# Antibody substitutions against a Cytophagales four helix bundle protein

Target, a four helix bundle protein from Cytophagales: MDNAMEDTVNEFWVLEPGAVYEQKPNAILDKSFAFAIRIIKLHKWLHKKHIDIAPLAKQVLRSGTSIGANAEEADAAFTKKEFASKLGISLKEAKETRYWLRLLHATEYIDEAMFTSLHTDTNELMRLLIAILKTTRESLR

Starting antibody Fv, numbered sequentially along each chain: VH: EVKLVESGGGLVKPGGSLKLSCTASGITDNTQPMSWVRQIPEKRLEWVASIWYRGSTYYPDSVKGRFTISRDNVRNILYLQMSSLRSEDTALYYCARDTAFAYWGQGTLVTVSS VL: DIVMTQAAFSNPVTLGTSASISCRSTKSLVYGEDLQGFYWYLQKPGQSPQLLIYQASNRYSGVPDRFSSSGSGTDFTLRISRVEAEDVGVYYCAQEELLTVTFGGGTKLEIK

The predicted pose of the binder on its target:
């Protein structure tokens, strides 16, 4: 059945009988999961305080949580090409999320402290994604 | 207001072990990473461990295999288990919070000496 | 391995004048869109370090606007206009890559 065995490489699992099971380090999964939780909290706060902006809050929720969702799909990728494609989507979602945060700030729906904190996290995610994608794409050439 | 308080420092012989704790209070965002940073008094700072919300841990080569960071998310306590201690591990150990190390405790002194 | 290098002492400055503190990285810290994992900290005598600058150029909340940071890639400069007595301490730069951190050796600000 197709090349599933050749393409199924779980480089992120290190589990041995009798070993203490720990979460394997993965920088993009760690950072994007923490960010997604912060975005969910932002969405709850906007819904409570500013119901009039709910349609935009929903967009921020979708894009902000999609960064990690696509990174999880990349982690399950069978090929480096698929991996790079999924992380490329994560980068696009991070850029979209940054745009929404800038709009919410410019229209005073979020204050300087909230904006600075989330905008910083988004920029750090983008920097990480760009670095990983550069390395991965270079290895495909 | 976020407040970090370290404890568990003390005098230990080379080859010994010690477990540090950091109690965090005033936390409004529990998704931020927690870290340990050490300092020879009034000298170089050195990052020694971080733990992220998913449970992943990060270490520099200088302590990898000897130090283990962990956290209790219910009690908001960060730990550093140190083993195979050496004299060069003597330092003031700070607990720090978030990706930019925006919050620091006062530190707990670890002295490794015969 | 990334090394962050700072001189141990600044040139002594007179209160009210400007000071500059340099930090050099062995590897460029620039990624696309000029994003950089670069930070400045101040440790005042007897205190814990405190964050001054994050992501190379952004002042942290509560940091006076007389502090600014410039530079890109491998060379960074923290500038303090109108130096005050409370600015005395050791200034550390730091970089972050793939969730690991390296500090510079620290630069002590000296007042004439």
């Amino acid at each position: 059945m197709d090349n599933a065995m050749e393409d199924t490489v779980n480089e992120f699992w290190v589990l041995e009988p009798g070993a203490v099971y720990e979460q394997k380090p993965n920088a993009i999964l760690d950072k994007s999961f923490a960010f997604a939780i912060r975005i969910i909290k932002l969405h709850k706060w906007l819904h409570k305080k500013h119901i009039d902006i709910a349609p935009l809050a929903k967009q921020v929720l979708r894009s902000g949580t999609s960064i990690g969702a696509n990174a999880e799909e990349a982690d399950a990728a069978f090929t480096k090409k698929e991996f790079a494609s999924k992380l490329g989507i994560s980068l696009k979602e991070a850029k979209e999320t940054r745009y929404w945060l800038r709009l919410l700030h410019a229209t005073e729906y979020i204050d300087e402290a909230m904006f600075t904190s989330l905008h910083t996290d988004t920029n750090e995610l983008m920097r990480l994604l760009i670095a990983i994608l550069k390395t991965t794409r270079e290895s495909l050439r | 207001e976020v407040k970090l308080v370290e404890s568990g420092g003390g005098l230990v012989k080379p080859g010994g072990s010690l477990k540090l704790s950091c109690t965090a209070s005033g936390i409004t965002d529990n998704t931020q990473p927690m870290s340990w940073v050490r300092q020879i008094p009034e000298k170089r700072l050195e990052w020694v461990a971080s733990i992220w919300y998913r449970g992943s841990t990060y270490y520099p080569d200088s302590v990898k295999g000897r130090f283990t960071i962990s956290r209790d998310n219910v009690r908001n306590i960060l730990y550093l288990q140190m083993s195979s201690l050496r004299s060069e591990d003597t330092a003031l150990y700070y607990c720090a919070r978030d990706t930019a190390f925006a919050y620091w405790g006062q530190g707990t002194l670890v002295t490794v000496s015969s | 391995d990334i090394v962050m290098t700072q001189a141990a002492f600044s040139n002594p400055v007179t209160l009210g004048t400007s000071a500059s503190i340099s930090c050099r990285s062995t590897k460029s810290l620039v990624y696309g869109e000029d994003l950089q994992g670069f930070y400045w900290y101040l440790q005042k005598p007897g205190q814990s370090p405190q964050l001054l600058i994050y992501q190379a150029s952004n002042r942290y909340s509560g940091v006076p606007d007389r502090f600014s940071s410039s530079g890109s890639g491998t060379d960074f400069t923290l500038r303090i206009s109108r130096v005050e007595a409370e600015d005395v301490g050791v200034y550390y730069c730091a970089q972050e890559e793939l969730l690991t951190v390296t500090f510079g050796g620290g630069t002590k600000l000296e007042i004439k």

All structures and outcomes here are computed predictions, untested by experiment.

## Heavy p.Thr31Lys, p.Tyr58His; light p.Tyr31Leu, p.Gln36Asp

What happens when CDR-H1, CDR-H2 and CDR-L1 change together?

The variant ranks far worse than the starting design. It has no reliable pose, so its contacts are unknown. Originally, heavy Thr31 rests on target Ile37, heavy Tyr58 hydrogen-bonds to target Asn26, Ala27 and Asp30, and light Tyr31 covers target Arg127 and Ala131, while light Gln36 only grazes target Arg127. No single substitution can be blamed.

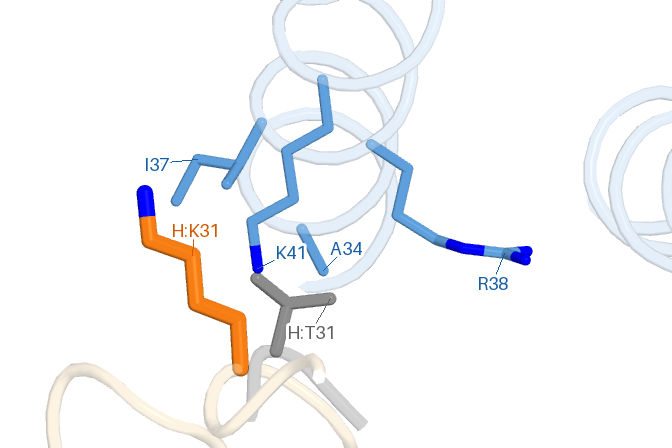
Heavy p.Thr31Lys, overlaid on the earlier pose near target Ile37, Arg38 and Lys41, with the old side chain gray, the new orange and target residues blue. These views use one predicted model apiece and draw its polar contacts as dashes; the discussion ignores those that don't recur across predictions.

## Light p.Tyr31Arg

How does arginine compare with tyrosine in CDR-L1?

It is predicted to bind worse. Light Arg31 still lies against target Arg127 but loses target Ala131. A flat, neutral ring probably suits this surface better than another positive charge. The starting design remains the current lead.

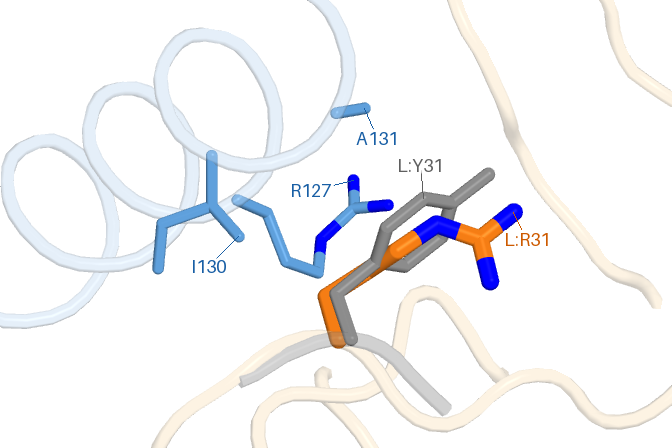
Light p.Tyr31Arg with target Arg127, Ile130 and Ala131.

## Heavy p.Ser56Asn

What follows when an amide replaces this CDR-H2 hydroxyl?

Predicted affinity falls sharply, and the substitution is dropped. Heavy Ser56 hydrogen-bonds to target Asp30 and the backbone of target Lys24. Asparagine may fit that geometry poorly, but without a dependable pose the cause stays uncertain.

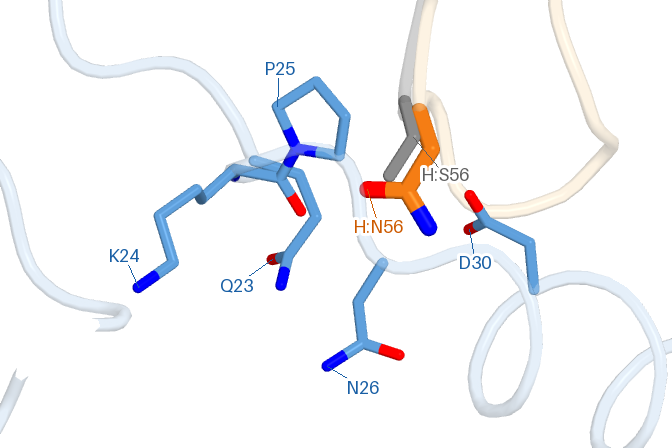
Heavy p.Ser56Asn, overlaid on the earlier pose near target Lys24, Pro25 and Asp30.

## Light p.Glu96Asp

What does shortening an acid in CDR-L3 do?

It is predicted to improve binding and becomes the current lead. Light Asp96 keeps the salt bridge and backbone hydrogen bond to target Arg127, though it sits near the like charge of target Glu124. The pose shifts: heavy Tyr53 gains contacts with target Asp30 and Ala34, while heavy Arg54 trades its salt bridge to target Asp30 for a backbone hydrogen bond. The benefit may come from this repositioning.

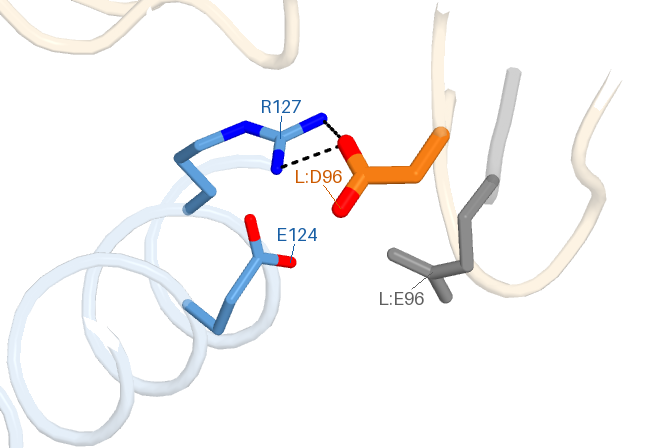
Light p.Glu96Asp with target Glu124 and Arg127.

## Heavy p.Thr31Leu, p.Gln32His; light p.Tyr54Ser, p.Asp96Lys

How do two CDR-H1 substitutions, a smaller framework residue and a CDR-L3 charge reversal fare?

They score above the current lead and all carry forward. Heavy Leu31 extends its reach from target Ala34 and Ile37 to Arg38 and Lys41. Heavy His32 leans on target Arg38, replacing glutamine's hydrogen bond to target Ser117. Light Ser54 gives up tyrosine's bond to target His119.

Light Lys96 loses the salt bridge to target Arg127 but keeps the backbone bond, and the repulsion with target Glu124 disappears. That relief or the broader CDR-H1 contact could explain the gain.

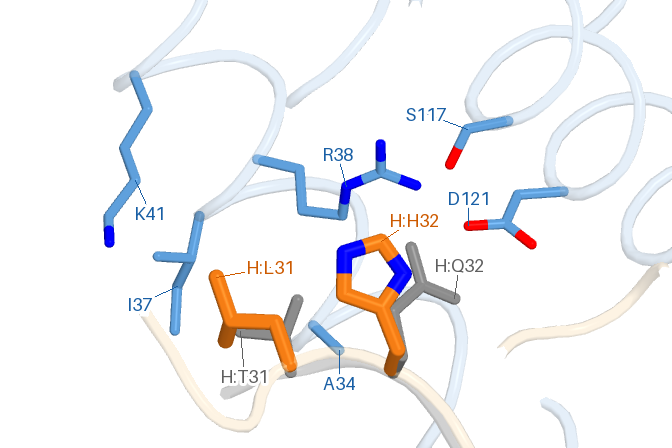
Heavy p.Thr31Leu and p.Gln32His with target Ile37, Arg38, Lys41 and Ser117.

## Heavy p.Leu31Thr, p.Trp52Glu; light p.Gly32Glu

What comes of restoring threonine and adding glutamates to CDR-H2 and CDR-L1?

Predicted affinity rises, making this the current lead. Heavy Thr31 covers less surface than leucine but hydrogen-bonds to target Arg38. Heavy Glu52 exchanges tryptophan's broad contact for a salt bridge to target Lys31, despite nearby target Asp30. Light position 32 has no stable contact before or after. Light Lys96 now pairs with target Glu124, though it also nears target Lys31. Better charge matching plausibly helps, but no substitution is isolated.

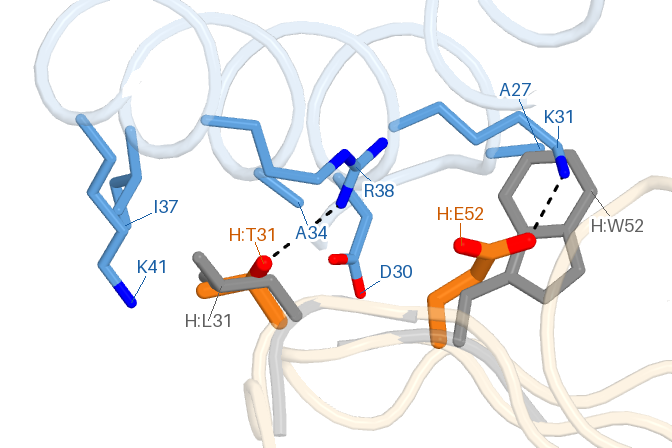
Heavy p.Leu31Thr and p.Trp52Glu with target Asp30, Lys31, Ile37 and Arg38.

## Heavy p.Asp29Glu, p.Gly55Glu, p.Ser56Arg

What is the effect of longer, charged side chains in CDR-H1 and CDR-H2?

The variant ranks about level with the current lead, which stays. Heavy Glu29 retains the salt bridge to target Lys41. Heavy Glu55 loses glycine's backbone bond to target Asp30, while heavy Arg56 replaces serine's bonds to that acid with a salt bridge. Gains and losses may cancel, and position 56 evidently has room for a long side chain in this setting.

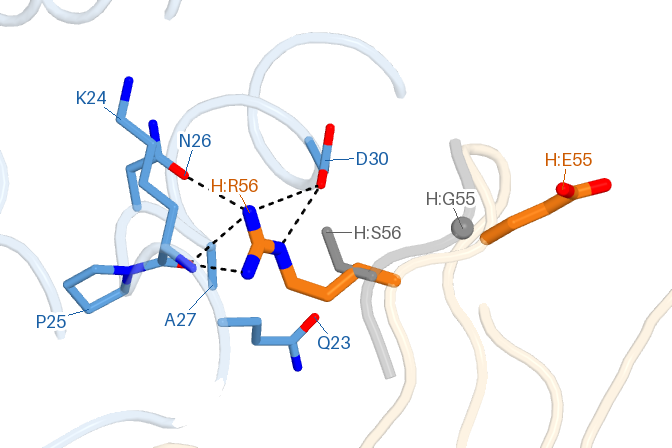
Heavy p.Ser56Arg and p.Gly55Glu with target Lys24, Asn26, Ala27 and Asp30.

## Heavy p.Asp29Trp

How does a large aromatic compare with this CDR-H1 acid?

Predicted binding is essentially unchanged, and aspartate stays. Heavy Trp29 forfeits the salt bridge to target Lys41 but lies against target Ile37 and Lys41, with a backbone bond to the lysine. These contacts seem to compensate for the missing charge.

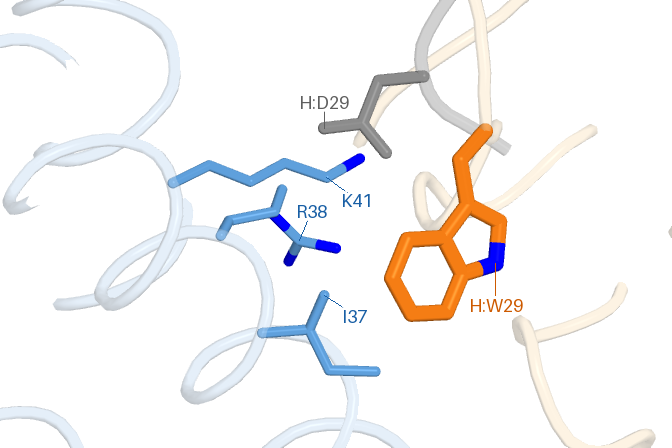
Heavy p.Asp29Trp with target Ile37, Arg38 and Lys41.

## Heavy p.Arg54Phe, p.Asp98Ser, p.Thr99Phe; light p.Leu98Phe

What do three phenylalanines and a serine do across CDR-H2, CDR-H3 and CDR-L3?

They are predicted to impair binding and are discarded. Heavy Phe54 reaches target Ile37 but loses arginine's bond to the target Leu29 backbone, and neighbouring heavy Tyr53 leaves target Phe33 and Ala34. Heavy Phe99 loses threonine's contact with target Thr120 and bond to target Asp121. Heavy position 98 has little contact either way, and light Phe98 keeps target Leu128. The rings may cost more in hydrogen bonds and fit than they return.

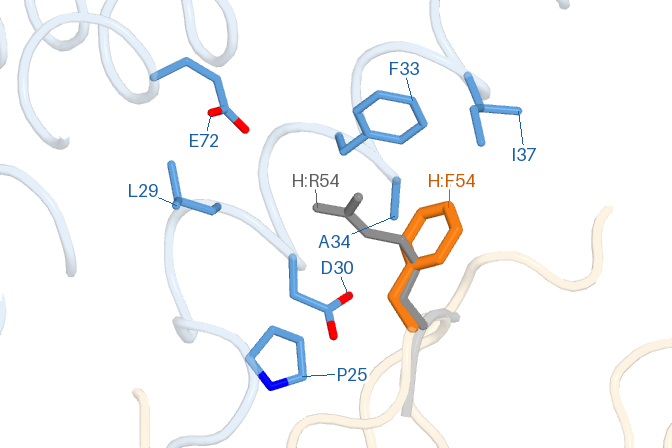
Heavy p.Arg54Phe with target Leu29, Asp30, Phe33 and Ile37.

## Heavy p.Ser56Thr

What does an extra methyl group do here in CDR-H2?

The variant scores about the same, so serine stays. Heavy Thr56 preserves the hydrogen bonds to target Asp30 and the Pro25 backbone, adding contact with target Gln23. The retained hydroxyl probably does the same job.

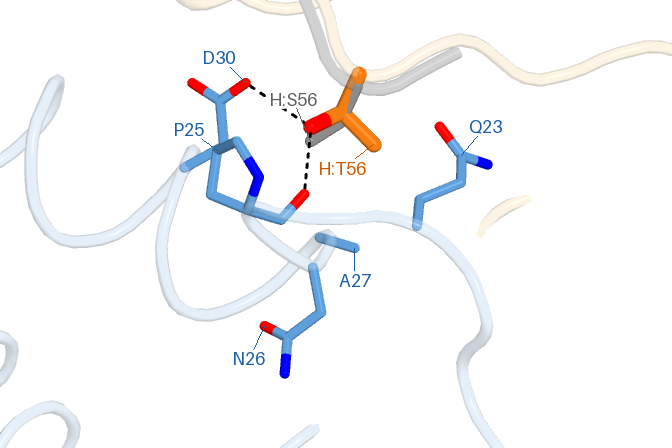
Heavy p.Ser56Thr with target Gln23, Pro25 and Asp30.

## Heavy p.His32Tyr, p.Tyr53Leu, p.Ala100Lys; light p.Gly37Asn

How does the design respond to substitutions in all three heavy CDRs and CDR-L1?

It scores below the current lead, which is retained. Heavy Tyr32 keeps target Arg38 and adds a bond to target Ser117, but heavy Leu53 holds target Phe33 and Ala34 without reaching Ile37. Heavy Lys100 and light Asn37 only skim the target, like their predecessors. Reduced coverage of the nonpolar patch is one possible cause.

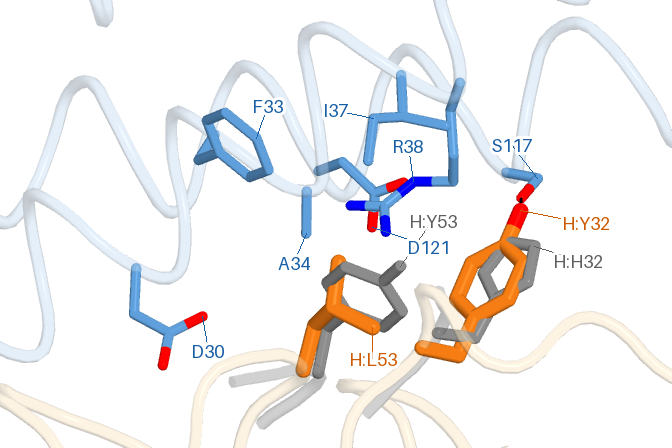
Heavy p.Tyr53Leu and p.His32Tyr with target Phe33, Ile37, Arg38 and Ser117.

## Heavy p.His32Gln, p.Ser56Thr; light p.Lys96Asp

What happens when two earlier residues return alongside heavy Thr56?

This combination is predicted to bind worse and is set aside. Heavy Gln32 regains target Ser117, while heavy Thr56 lacks the bond to target Pro25. Light Asp96 pairs with target Arg127 but loses the backbone bond to it and turns attraction to target Glu124 into repulsion. Since threonine alone is neutral, the reversions are the likelier cause.

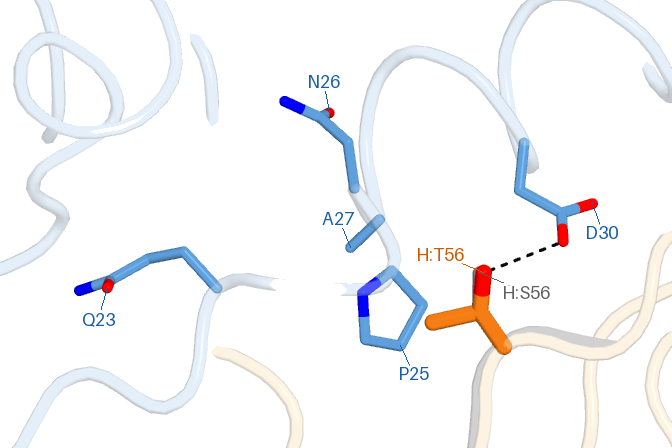
Heavy p.Ser56Thr with target Gln23, Pro25 and Asp30.

## Heavy p.Thr31Gln, p.Glu52Leu; light p.Gly37Gln

How do glutamines in CDR-H1 and CDR-L1 combine with leucine in CDR-H2?

They rank far worse and are not kept. The antibody adopts a different pose: heavy Gln31 meets target Glu11 instead of Ile37 and Arg38, and heavy Leu52 meets target Glu112 instead of Asp30 and Lys31. Light Gln37 only brushes the surface, now away from target Arg127. Losing the polar contacts of heavy Thr31 and Glu52 together may unsettle the earlier pose.

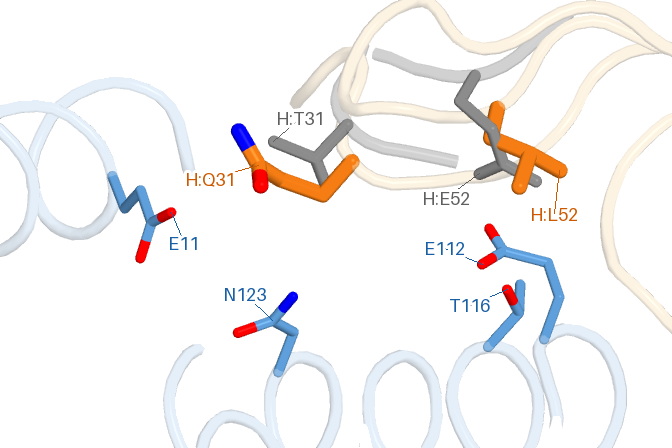
Heavy p.Thr31Gln and p.Glu52Leu, with the old binder overlaid on the new pose near target Glu11 and Glu112.

## Light p.Gly37Glu

What does an acid do in place of this CDR-L1 glycine?

Predicted affinity holds about steady, and glycine stays. Glycine grazes target Arg127, and glutamate is equally marginal beside target Asn123 and Glu124. Light Glu33 gains a salt bridge to target Lys95 while light Leu35 loses a backbone bond to target Arg127, perhaps an even exchange.

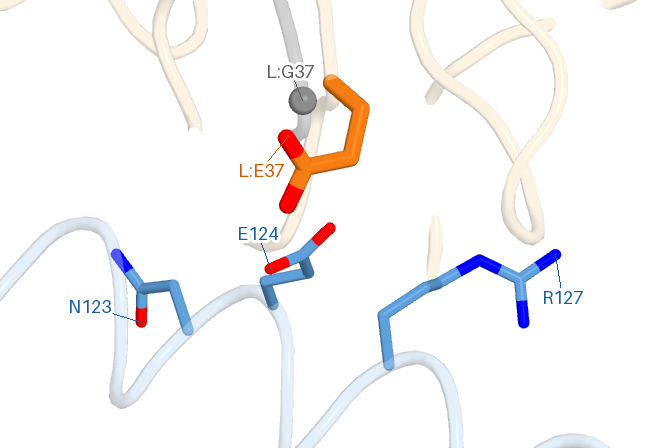
Light p.Gly37Glu with target Asn123, Glu124 and Arg127.

## Heavy p.His32Gln, p.Glu52Tyr, p.Asp98Glu; light p.Lys96Asp

How do the same two reversions fare with tyrosine in CDR-H2 and a longer acid in CDR-H3?

Predicted affinity falls, and the current lead stands. Heavy Tyr52 still touches target Asp30 and Lys31 but cannot form the salt bridge. Light Asp96 pairs with target Arg127 rather than Glu124, heavy Gln32 loosens from target Arg38, and heavy Glu98 finds no stable partner. The lost charge pairs may contribute, though their effects cannot be separated.

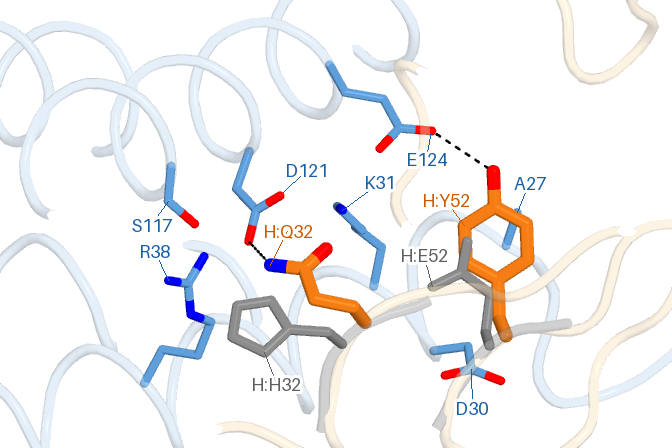
Heavy p.Glu52Tyr and p.His32Gln with target Asp30, Lys31 and Arg38.

## What the predictions favor

The best design comes from the sixth trial. It ranks far better than the start and has a confidently modelled interface. It carries heavy p.Gln32His and p.Trp52Glu with light p.Gly32Glu, p.Tyr54Ser and p.Glu96Lys.

Its sequence is: VH: EVKLVESGGGLVKPGGSLKLSCTASGITDNTHPMSWVRQIPEKRLEWVASIEYRGSTYYPDSVKGRFTISRDNVRNILYLQMSSLRSEDTALYYCARDTAFAYWGQGTLVTVSS VL: DIVMTQAAFSNPVTLGTSASISCRSTKSLVYEEDLQGFYWYLQKPGQSPQLLISQASNRYSGVPDRFSSSGSGTDFTLRISRVEAEDVGVYYCAQKELLTVTFGGGTKLEIK

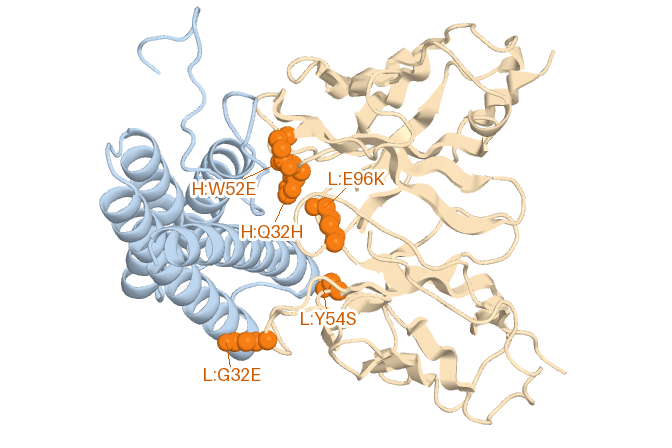
The final complex, with the target pale blue, the binder pale orange and side chains that differ from the start as orange spheres.

On the heavy chain, the predictions favor hydrogen bond donors around target Asp30, including serine or threonine at 56, and an aromatic at 53 spanning target Phe33, Ala34 and Ile37. Glu52 pairs with target Lys31, Thr31 and His32 engage target Arg38, and Thr99 bonds to target Asp121.

On the light chain, they favor Tyr31 and Leu35 against target Arg127, backbone bonds to that arginine, and Lys96 opposite target Glu124. Leu98 and Leu99 supply nonpolar cover for target Leu128. Many of these preferences rest on contacts and grouped substitutions, so they remain tentative.

Heavy position 29 tolerates an acid or tryptophan, and light position 37 accepts glutamate. The clearest choices to avoid are asparagine at heavy 56 and arginine at light 31, each predicted to impair binding on its own. Hydrophobic replacements for the polar residues at heavy 52, 54 and 99 also warrant caution, since each appears in a combination that ranks worse.